Designing an antibody Fv against an AsnC/Lrp protein

The target is Transcription regulator AsnC/Lrp ligand binding domain-containing protein.

Target sequence, whose residues appear below without a chain prefix: MAVVGAYVLIQTEVGRAAVAAATIAEIAGVASSEEVSGPYDVIVRVDAADVSQLTDEVVPQIQKVDGITRTLTCPIVSVPR

Starting Fv, with heavy chain (HC) and light chain (LC) each numbered sequentially: VH: QVQLQESGPGLVKPSETLSLTCTVSGFFEDILAVHWVRQAPGKGLEWLGVIFIDGSTTYNTPFTSRLTISVDTSKNQFSLKLSSVTAADTAVYYCARSLDKALDHWGQGTLVTVSS VL: EIVLTQSPDFQSVTPKEKVTITCRASQSIVNKLHWYQQKPDQSPKLLIKHATQSMSGIPSRFSGSGSGTDFTLTINSLEAEDAATYYCQQSFSYPLTFGQGTKLEIK

Computed backbone of the complex, before any changes:
Amino acid sequence: MAVVGAYVLIQTEVGRAAVAAATIAEIAGVASSEEVSGPYDVIVRVDAADVSQLTDEVVPQIQKVDGITRTLTCPIVSVPR
Amino acid sequence: QVQLQESGPGLVKPSETLSLTCTVSGFFEDILAVHWVRQAPGKGLEWLGVIFIDGSTTYNTPFTSRLTISVDTSKNQFSLKLSSVTAADTAVYYCARSLDKALDHWGQGTLVTVSS
Amino acid sequence: EIVLTQSPDFQSVTPKEKVTITCRASQSIVNKLHWYQQKPDQSPKLLIKHATQSMSGIPSRFSGSGSGTDFTLTINSLEAEDAATYYCQQSFSYPLTFGQGTKLEIK
């Protein structure tokens, strides 16, 4: 089975982005977690075995992290080479 | 520089609750997640669960009804409780912190024997 | 749950020989595979993270390779102190799982 991926865009409470990004980086399925500037505070790359694991396991674990106020999950669309 | 040490009673009676503490010395502020792993005598390693510094947890499936992992940041301590123990729960119990999901610092381990 | 199968379960080896231990995952885990060494009566020690990244202070004779489902730990020129049990562990998805272990002994 091919691995599926997504970006998760995260808004946090003021002053919580750095700790949230670091905590998220420790979650299984998270490939990277970076603070950013703009309308969102953290961008997360997620890899999962399938869409069900992504939506039912990985994203909910991210959403439990303290200080998160909003998430937006953007599944990656394969680009032909 | 970060060190972890498990502690708790070495003997627990069947059906009772096993309680362990993992005490962190050094830079507690560098801890984002702590995992509990056990090893039955002569056997391999078994992952029990993880707690993140914010208190959120994920447990291995067989343990979801019996296991509670917690953190007390005022004491620099993580705790494990495993209820309704049997002889099958006899093991060395480790706490370990993760860095980028690899377990890079382990406590020395503590043997817990479940016996009458 | 991702099953990690190590080979061999046990090997008796002569010092200075090359040793290869394999770990096969039941599905792709990309590079989320870590190797640990456990000597008798000691805690596991992280050797290699993310399939290939050696930890600070680990002798250069240890190296890791592989991705996807097939991973290898290599000890180039075994030393007597390397007698231990070696475990692979995946962090791709919960629950985290370990291989069954490979015990190395010195002839």

Every structure and outcome described here is predicted by a model, and none comes from an experiment.

1. HC D54, in CDR-H2, rests against the target's loop residue D66 and hydrogen-bonds to its backbone. What happens when HC D54->E lengthens the side chain? Prediction: The candidate ranks about level with the parent sequence and is not kept. Glutamate still touches D66 but loses the hydrogen bond, while LC F92 loses contact with A49. This suggests that neither interaction is essential.

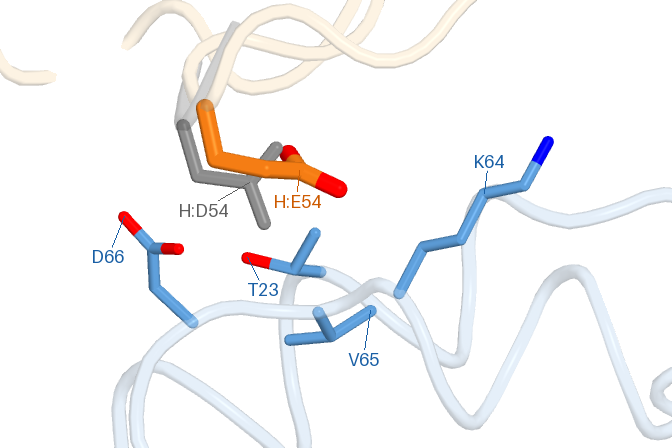
HC D54->E near K64, V65 and D66, with the old side chain in gray, the new one in orange and target residues in blue. Here and below, any dashes link polar atoms that lie close in one sampled model; some don't hold up in repeat predictions, and the text doesn't count them.

2. In CDR-H3, HC S98 hydrogen-bonds to the helix residue E26. HC K101 lies against E26 and I27, bonds to the backbone of A25 and V30, and reaches E26 through its own backbone. How does HC S98->R/HC K101->S fare? Prediction: It ranks far lower and is dropped. The model cannot place the antibody reliably. Serine is probably too short to replace lysine's bonds, and arginine may crowd the site, but their effects cannot be separated here.

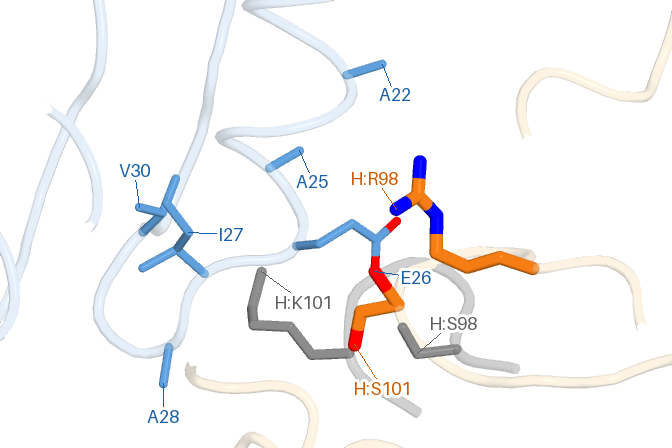
HC S98->R/HC K101->S beside A25, E26, I27 and V30.

3. Next to HC S98 and its bond with E26, HC L99 only grazes that glutamate. What does HC S98->E/HC L99->N do? Prediction: The pair is computed to be strongly unfavorable, so the parent sequence stays. No dependable binding geometry emerges. A plausible cause is repulsion between the new glutamate and E26, although the asparagine may also contribute.

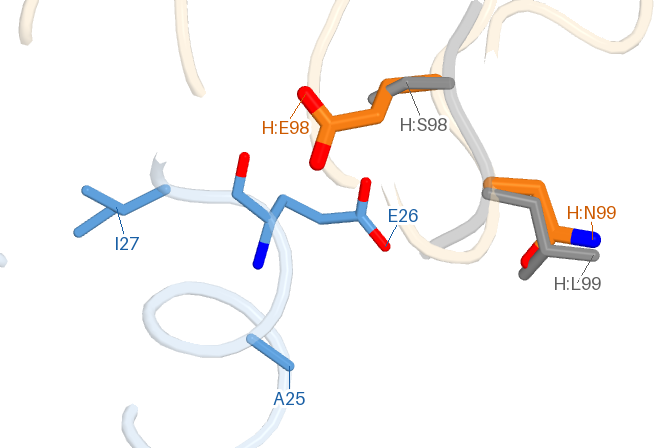
HC S98->E/HC L99->N overlaid on the parent's pose, with A25, E26 and I27.

4. HC A33, in CDR-H1, lies just within reach of E26. LC F92, in CDR-L3, sits against V3, D47, A48 and A49 and shares a backbone hydrogen bond with G29. Is there room for HC A33->Y/LC F92->Y? Prediction: This candidate comes out far behind and is discarded. Its placement on the target is uncertain. Alanine to tyrosine is the larger jump in size and may obstruct E26, but the added hydroxyl at LC 92 could also be at fault.

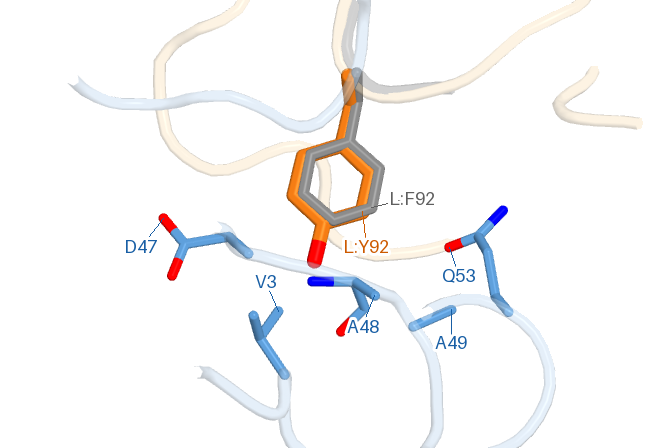
LC F92->Y superimposed on the parent's pose, near V3, D47, A48 and A49.

5. LC Y94, in CDR-L3, touches the loop residue A28 and hydrogen-bonds to its backbone, while HC S98 bonds to E26. What follows from enlarging both through HC S98->R/LC Y94->W? Prediction: A much lower ranking leaves the parent sequence in place. The modelled complex is too uncertain to show new contacts. Tryptophan lacks tyrosine's hydroxyl and arginine needs far more space than serine, so either could disturb the fit.

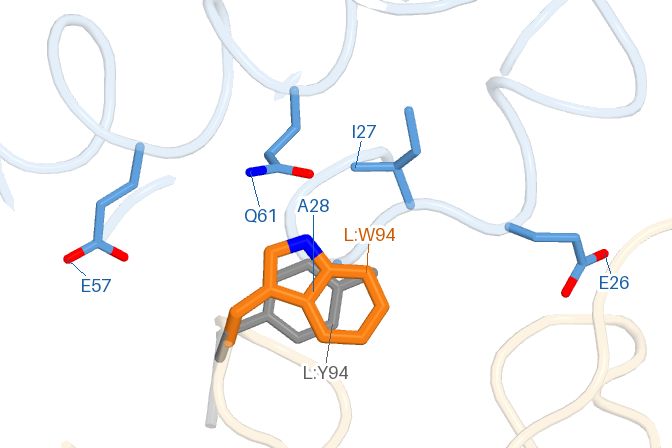
LC Y94->W with I27, A28, E57 and Q61.

6. HC K101 lies along E26 and I27 and bonds to the backbone of A25 and V30. Can an aromatic ring take its place in HC K101->F? Prediction: The mutation is computed to be highly unfavorable and is not retained. The antibody finds no convincing position. This single change shows that the position matters: lysine's ammonium group can donate hydrogen bonds to carbonyls near a helix end, and phenylalanine probably suffers because it cannot.

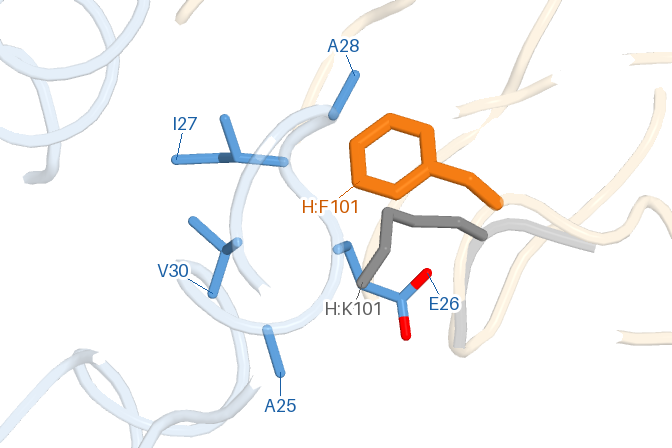
HC K101->F laid over the parent's pose, among A25, E26, I27 and V30.

7. LC L96, in CDR-L3, makes only glancing contact with A28. What does a negative charge, LC L96->D, do here? Prediction: The ranking hardly moves, and the parent sequence is kept. Aspartate has no consistent partner on the target. LC Y94 gains contact with Q61, while HC T58 loses its bond to Q61 and HC D54 no longer rests against D66. These shifts may offset each other or simply matter little.

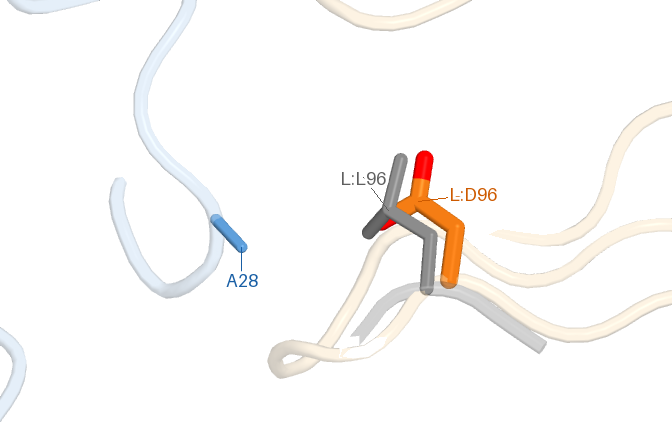
LC L96->D next to A28.

8. HC D54 touches D66 and bonds to its backbone, and LC V30, in CDR-L1, brushes V3. How do the larger, hydrophobic side chains of HC D54->M/LC V30->W perform? Prediction: They come out behind and are not carried forward. Methionine contacts V19 and D66, tryptophan meets A2 and D47, and LC Y94 reaches Q61. The backbone bond to D66 is gone, but candidate 1 loses it without penalty, so the contacts do not readily explain the decline.

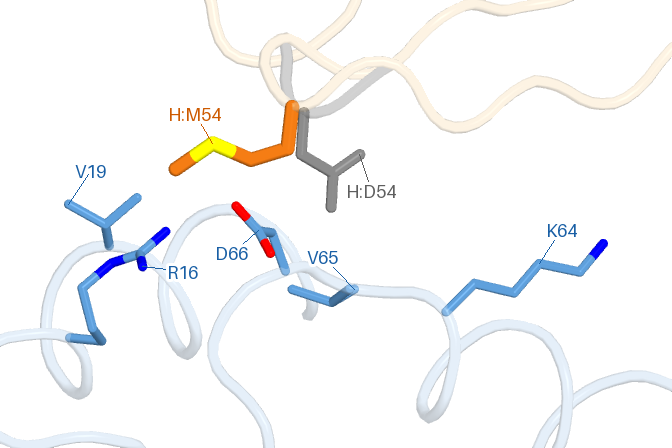
HC D54->M with R16, V19, K64 and D66.

9. HC D100, in CDR-H3, bonds to E26 through its backbone. So does HC K101, whose side chain also bonds to A25 and V30. What is the effect of HC D100->F/HC K101->M? Prediction: The candidate ranks far lower than the parent sequence and is set aside. Both residues keep their backbone bonds to E26, phenylalanine touches A25, and methionine lies along E26, I27 and A28. The bonds to A25 and V30 disappear, however. Together with candidate 6, this suggests that hydrophobic contact cannot replace lysine's charged tip, though losing aspartate may also cost something.

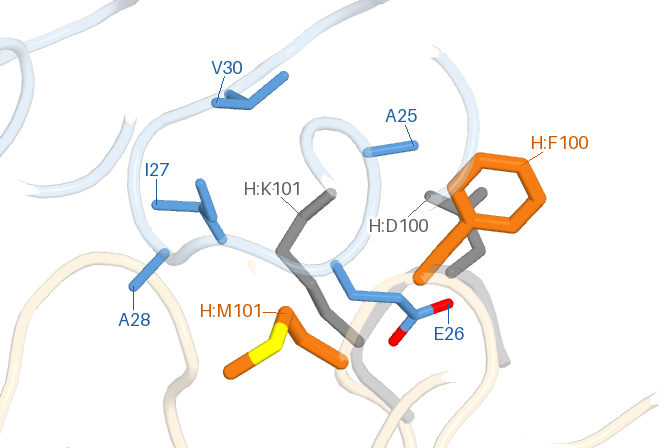
HC D100->F/HC K101->M alongside A25, E26, I27 and A28.

10. HC F52, in CDR-H2, covers T23, E26 and I27, and LC Y94 touches A28 and bonds to its backbone. Where does HC F52->Y/LC Y94->V land? Prediction: It comes out far behind, and the parent sequence stands. There is no trustworthy complex to inspect. Valine cannot reproduce tyrosine's side-chain bond, and a hydroxyl at HC 52 may be awkward to bury, but neither is tested alone.

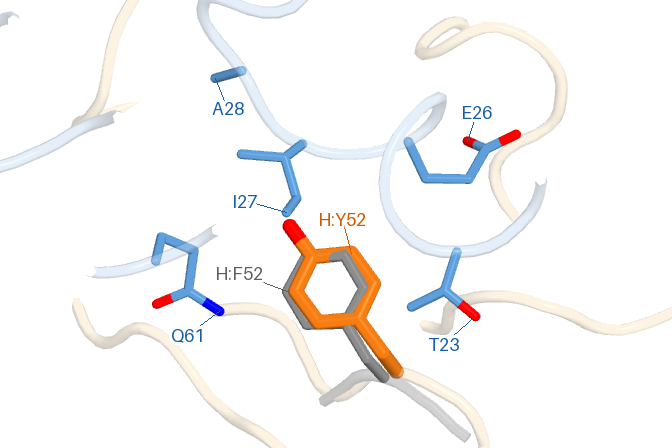
HC F52->Y facing T23, E26, I27 and Q61.

11. HC S98 bonds to E26, and the side chain of HC K101 to the backbone of A25 and V30. Can the lysine be relocated within the loop by HC S98->K/HC K101->Y? Prediction: The exchange is computed to be very unfavorable and is rejected. The model settles on no clear arrangement. A positive charge nearby apparently does not substitute for one at HC 101, and both new side chains add bulk.

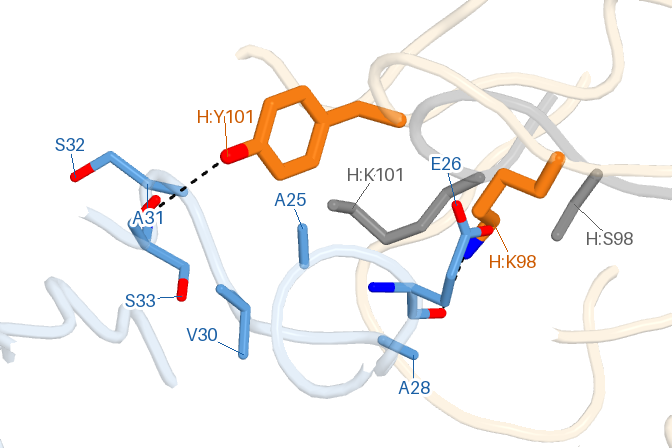
HC S98->K/HC K101->Y near A25, E26, A28 and V30.

12. LC S91, in CDR-L3, only skims the loop residues A28 and G29. Does the extra methyl group of LC S91->T matter? Prediction: The candidate ranks higher and becomes the parent sequence. Threonine touches the same residues just as lightly, so the contacts do not explain the gain. Its branched side chain might help steady the antibody loop.

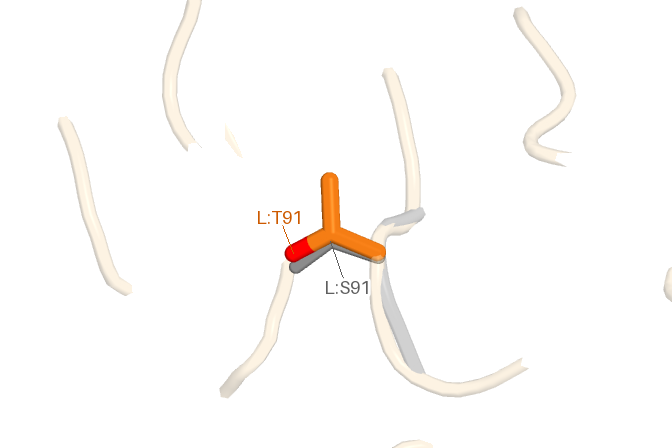
LC S91->T, with no target residue close enough to be drawn.

13. In CDR-H2, HC D54 touches D66 and bonds to its backbone, while HC T58 hydrogen-bonds to the helix residue Q61. What comes of HC D54->N/HC T58->I? Prediction: The pair comes out ahead, and both mutations join LC S91->T in the parent sequence. Asparagine bonds to the backbone of K64, isoleucine leans against Q61, and HC F52 loses contact with T23. Removing a negative charge beside D66 may ease repulsion, and isoleucine may suit the nonpolar stem of Q61. Either could supply the gain.

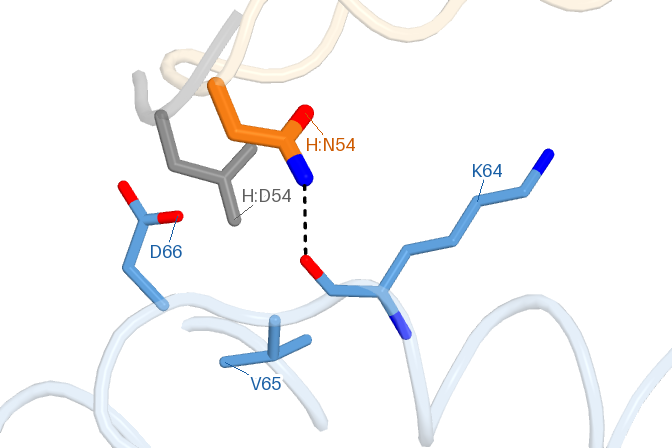
HC D54->N beside K64, V65 and D66.

14. HC L32, in CDR-H1, rests on A22 and E26, while HC L99 scarcely reaches E26. How does replacing both leucines, HC L32->Y/HC L99->E, turn out? Prediction: The change is computed to be favorable, and the parent sequence takes on both mutations. Tyrosine lies along V19, A22 and T23, while glutamate remains in marginal contact with E26. A broad ring may cover these small helix side chains well, although a contribution from glutamate cannot be excluded.

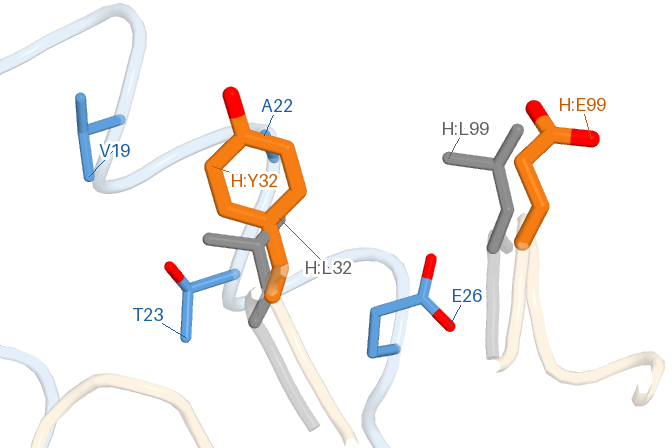
HC L32->Y/HC L99->E with V19, A22, T23 and E26.

15. HC S98 still bonds to E26, and LC T91 lightly touches A28 and G29. What does HC S98->R/LC T91->L do in this updated parent sequence? Prediction: It ranks far lower and is not adopted. Arginine lies against E26, forms a salt bridge with it and bonds to the backbone of A25, while leucine grazes A28. However, HC D100 loses its backbone bond to E26, HC S56 loses its bond to Q61, and HC Y32 shifts from V19 to E26. The salt bridge seems to come at the expense of the surrounding fit, though leucine may share the blame.

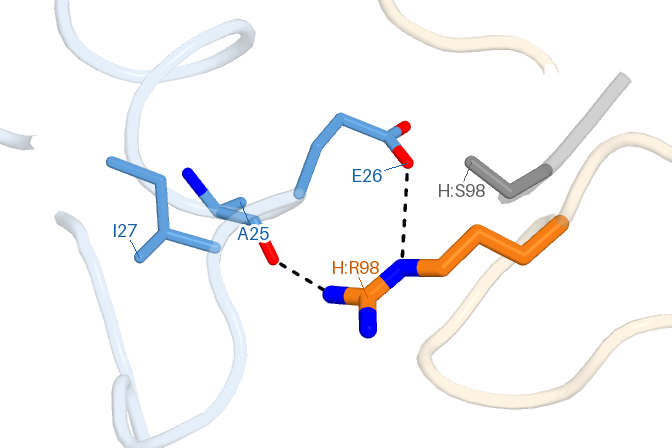
HC S98->R next to A25, E26 and I27.

The best design overall is candidate 14, which carries HC L32->Y/HC D54->N/HC T58->I/HC L99->E/LC S91->T and comes out far ahead of the starting Fv in the prediction.

Final sequence: VH: QVQLQESGPGLVKPSETLSLTCTVSGFFEDIYAVHWVRQAPGKGLEWLGVIFINGSTIYNTPFTSRLTISVDTSKNQFSLKLSSVTAADTAVYYCARSEDKALDHWGQGTLVTVSS VL: EIVLTQSPDFQSVTPKEKVTITCRASQSIVNKLHWYQQKPDQSPKLLIKHATQSMSGIPSRFSGSGSGTDFTLTINSLEAEDAATYYCQQTFSYPLTFGQGTKLEIK

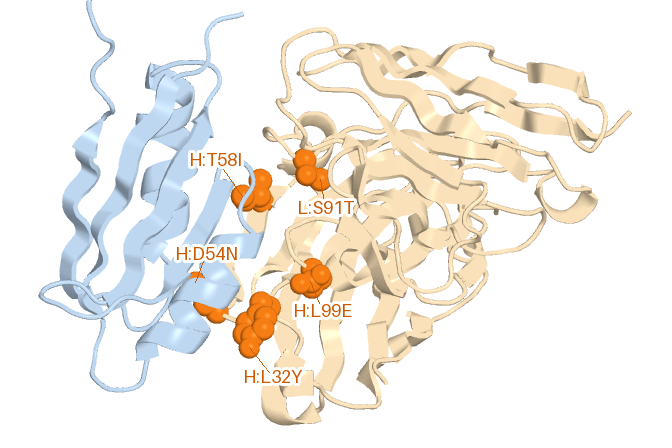
The whole final complex, with the target in pale blue, the binder in pale orange and side chains that differ from the start as orange spheres.

The predictions favor a binder that surrounds E26 and follows the adjoining loop. In the confidently modelled final complex, HC S98 and the backbones of HC D100 and HC K101 hydrogen-bond to E26, while the lysine's tip reaches the backbone of A25 and V30. Serine at HC 98 and lysine at HC 101 appear worth preserving. Every candidate that replaces either ranks far lower, although only the lysine is changed alone.

Around this center, the favored design uses aromatic side chains: HC Y32 on V19, A22 and T23; HC F52 on E26, I27, Q61 and, once again, T23; LC F92 on D47, A48 and A49; and LC Y94 on A28 and E57. A small HC A33 fits against E26. The predictions also favor threonine at LC 91 and neutral, polar HC N54 together with hydrophobic HC I58, while the gain with HC Y32 is seen only alongside HC E99.

They argue against long, charged residues at HC 98, uncharged replacements at HC 101 and, less certainly, bulk at HC 33 or loss of the tyrosine at LC 94. Extra hydrophobic contact or a new salt bridge is not expected to improve binding if it disrupts the hydrogen bonds around E26.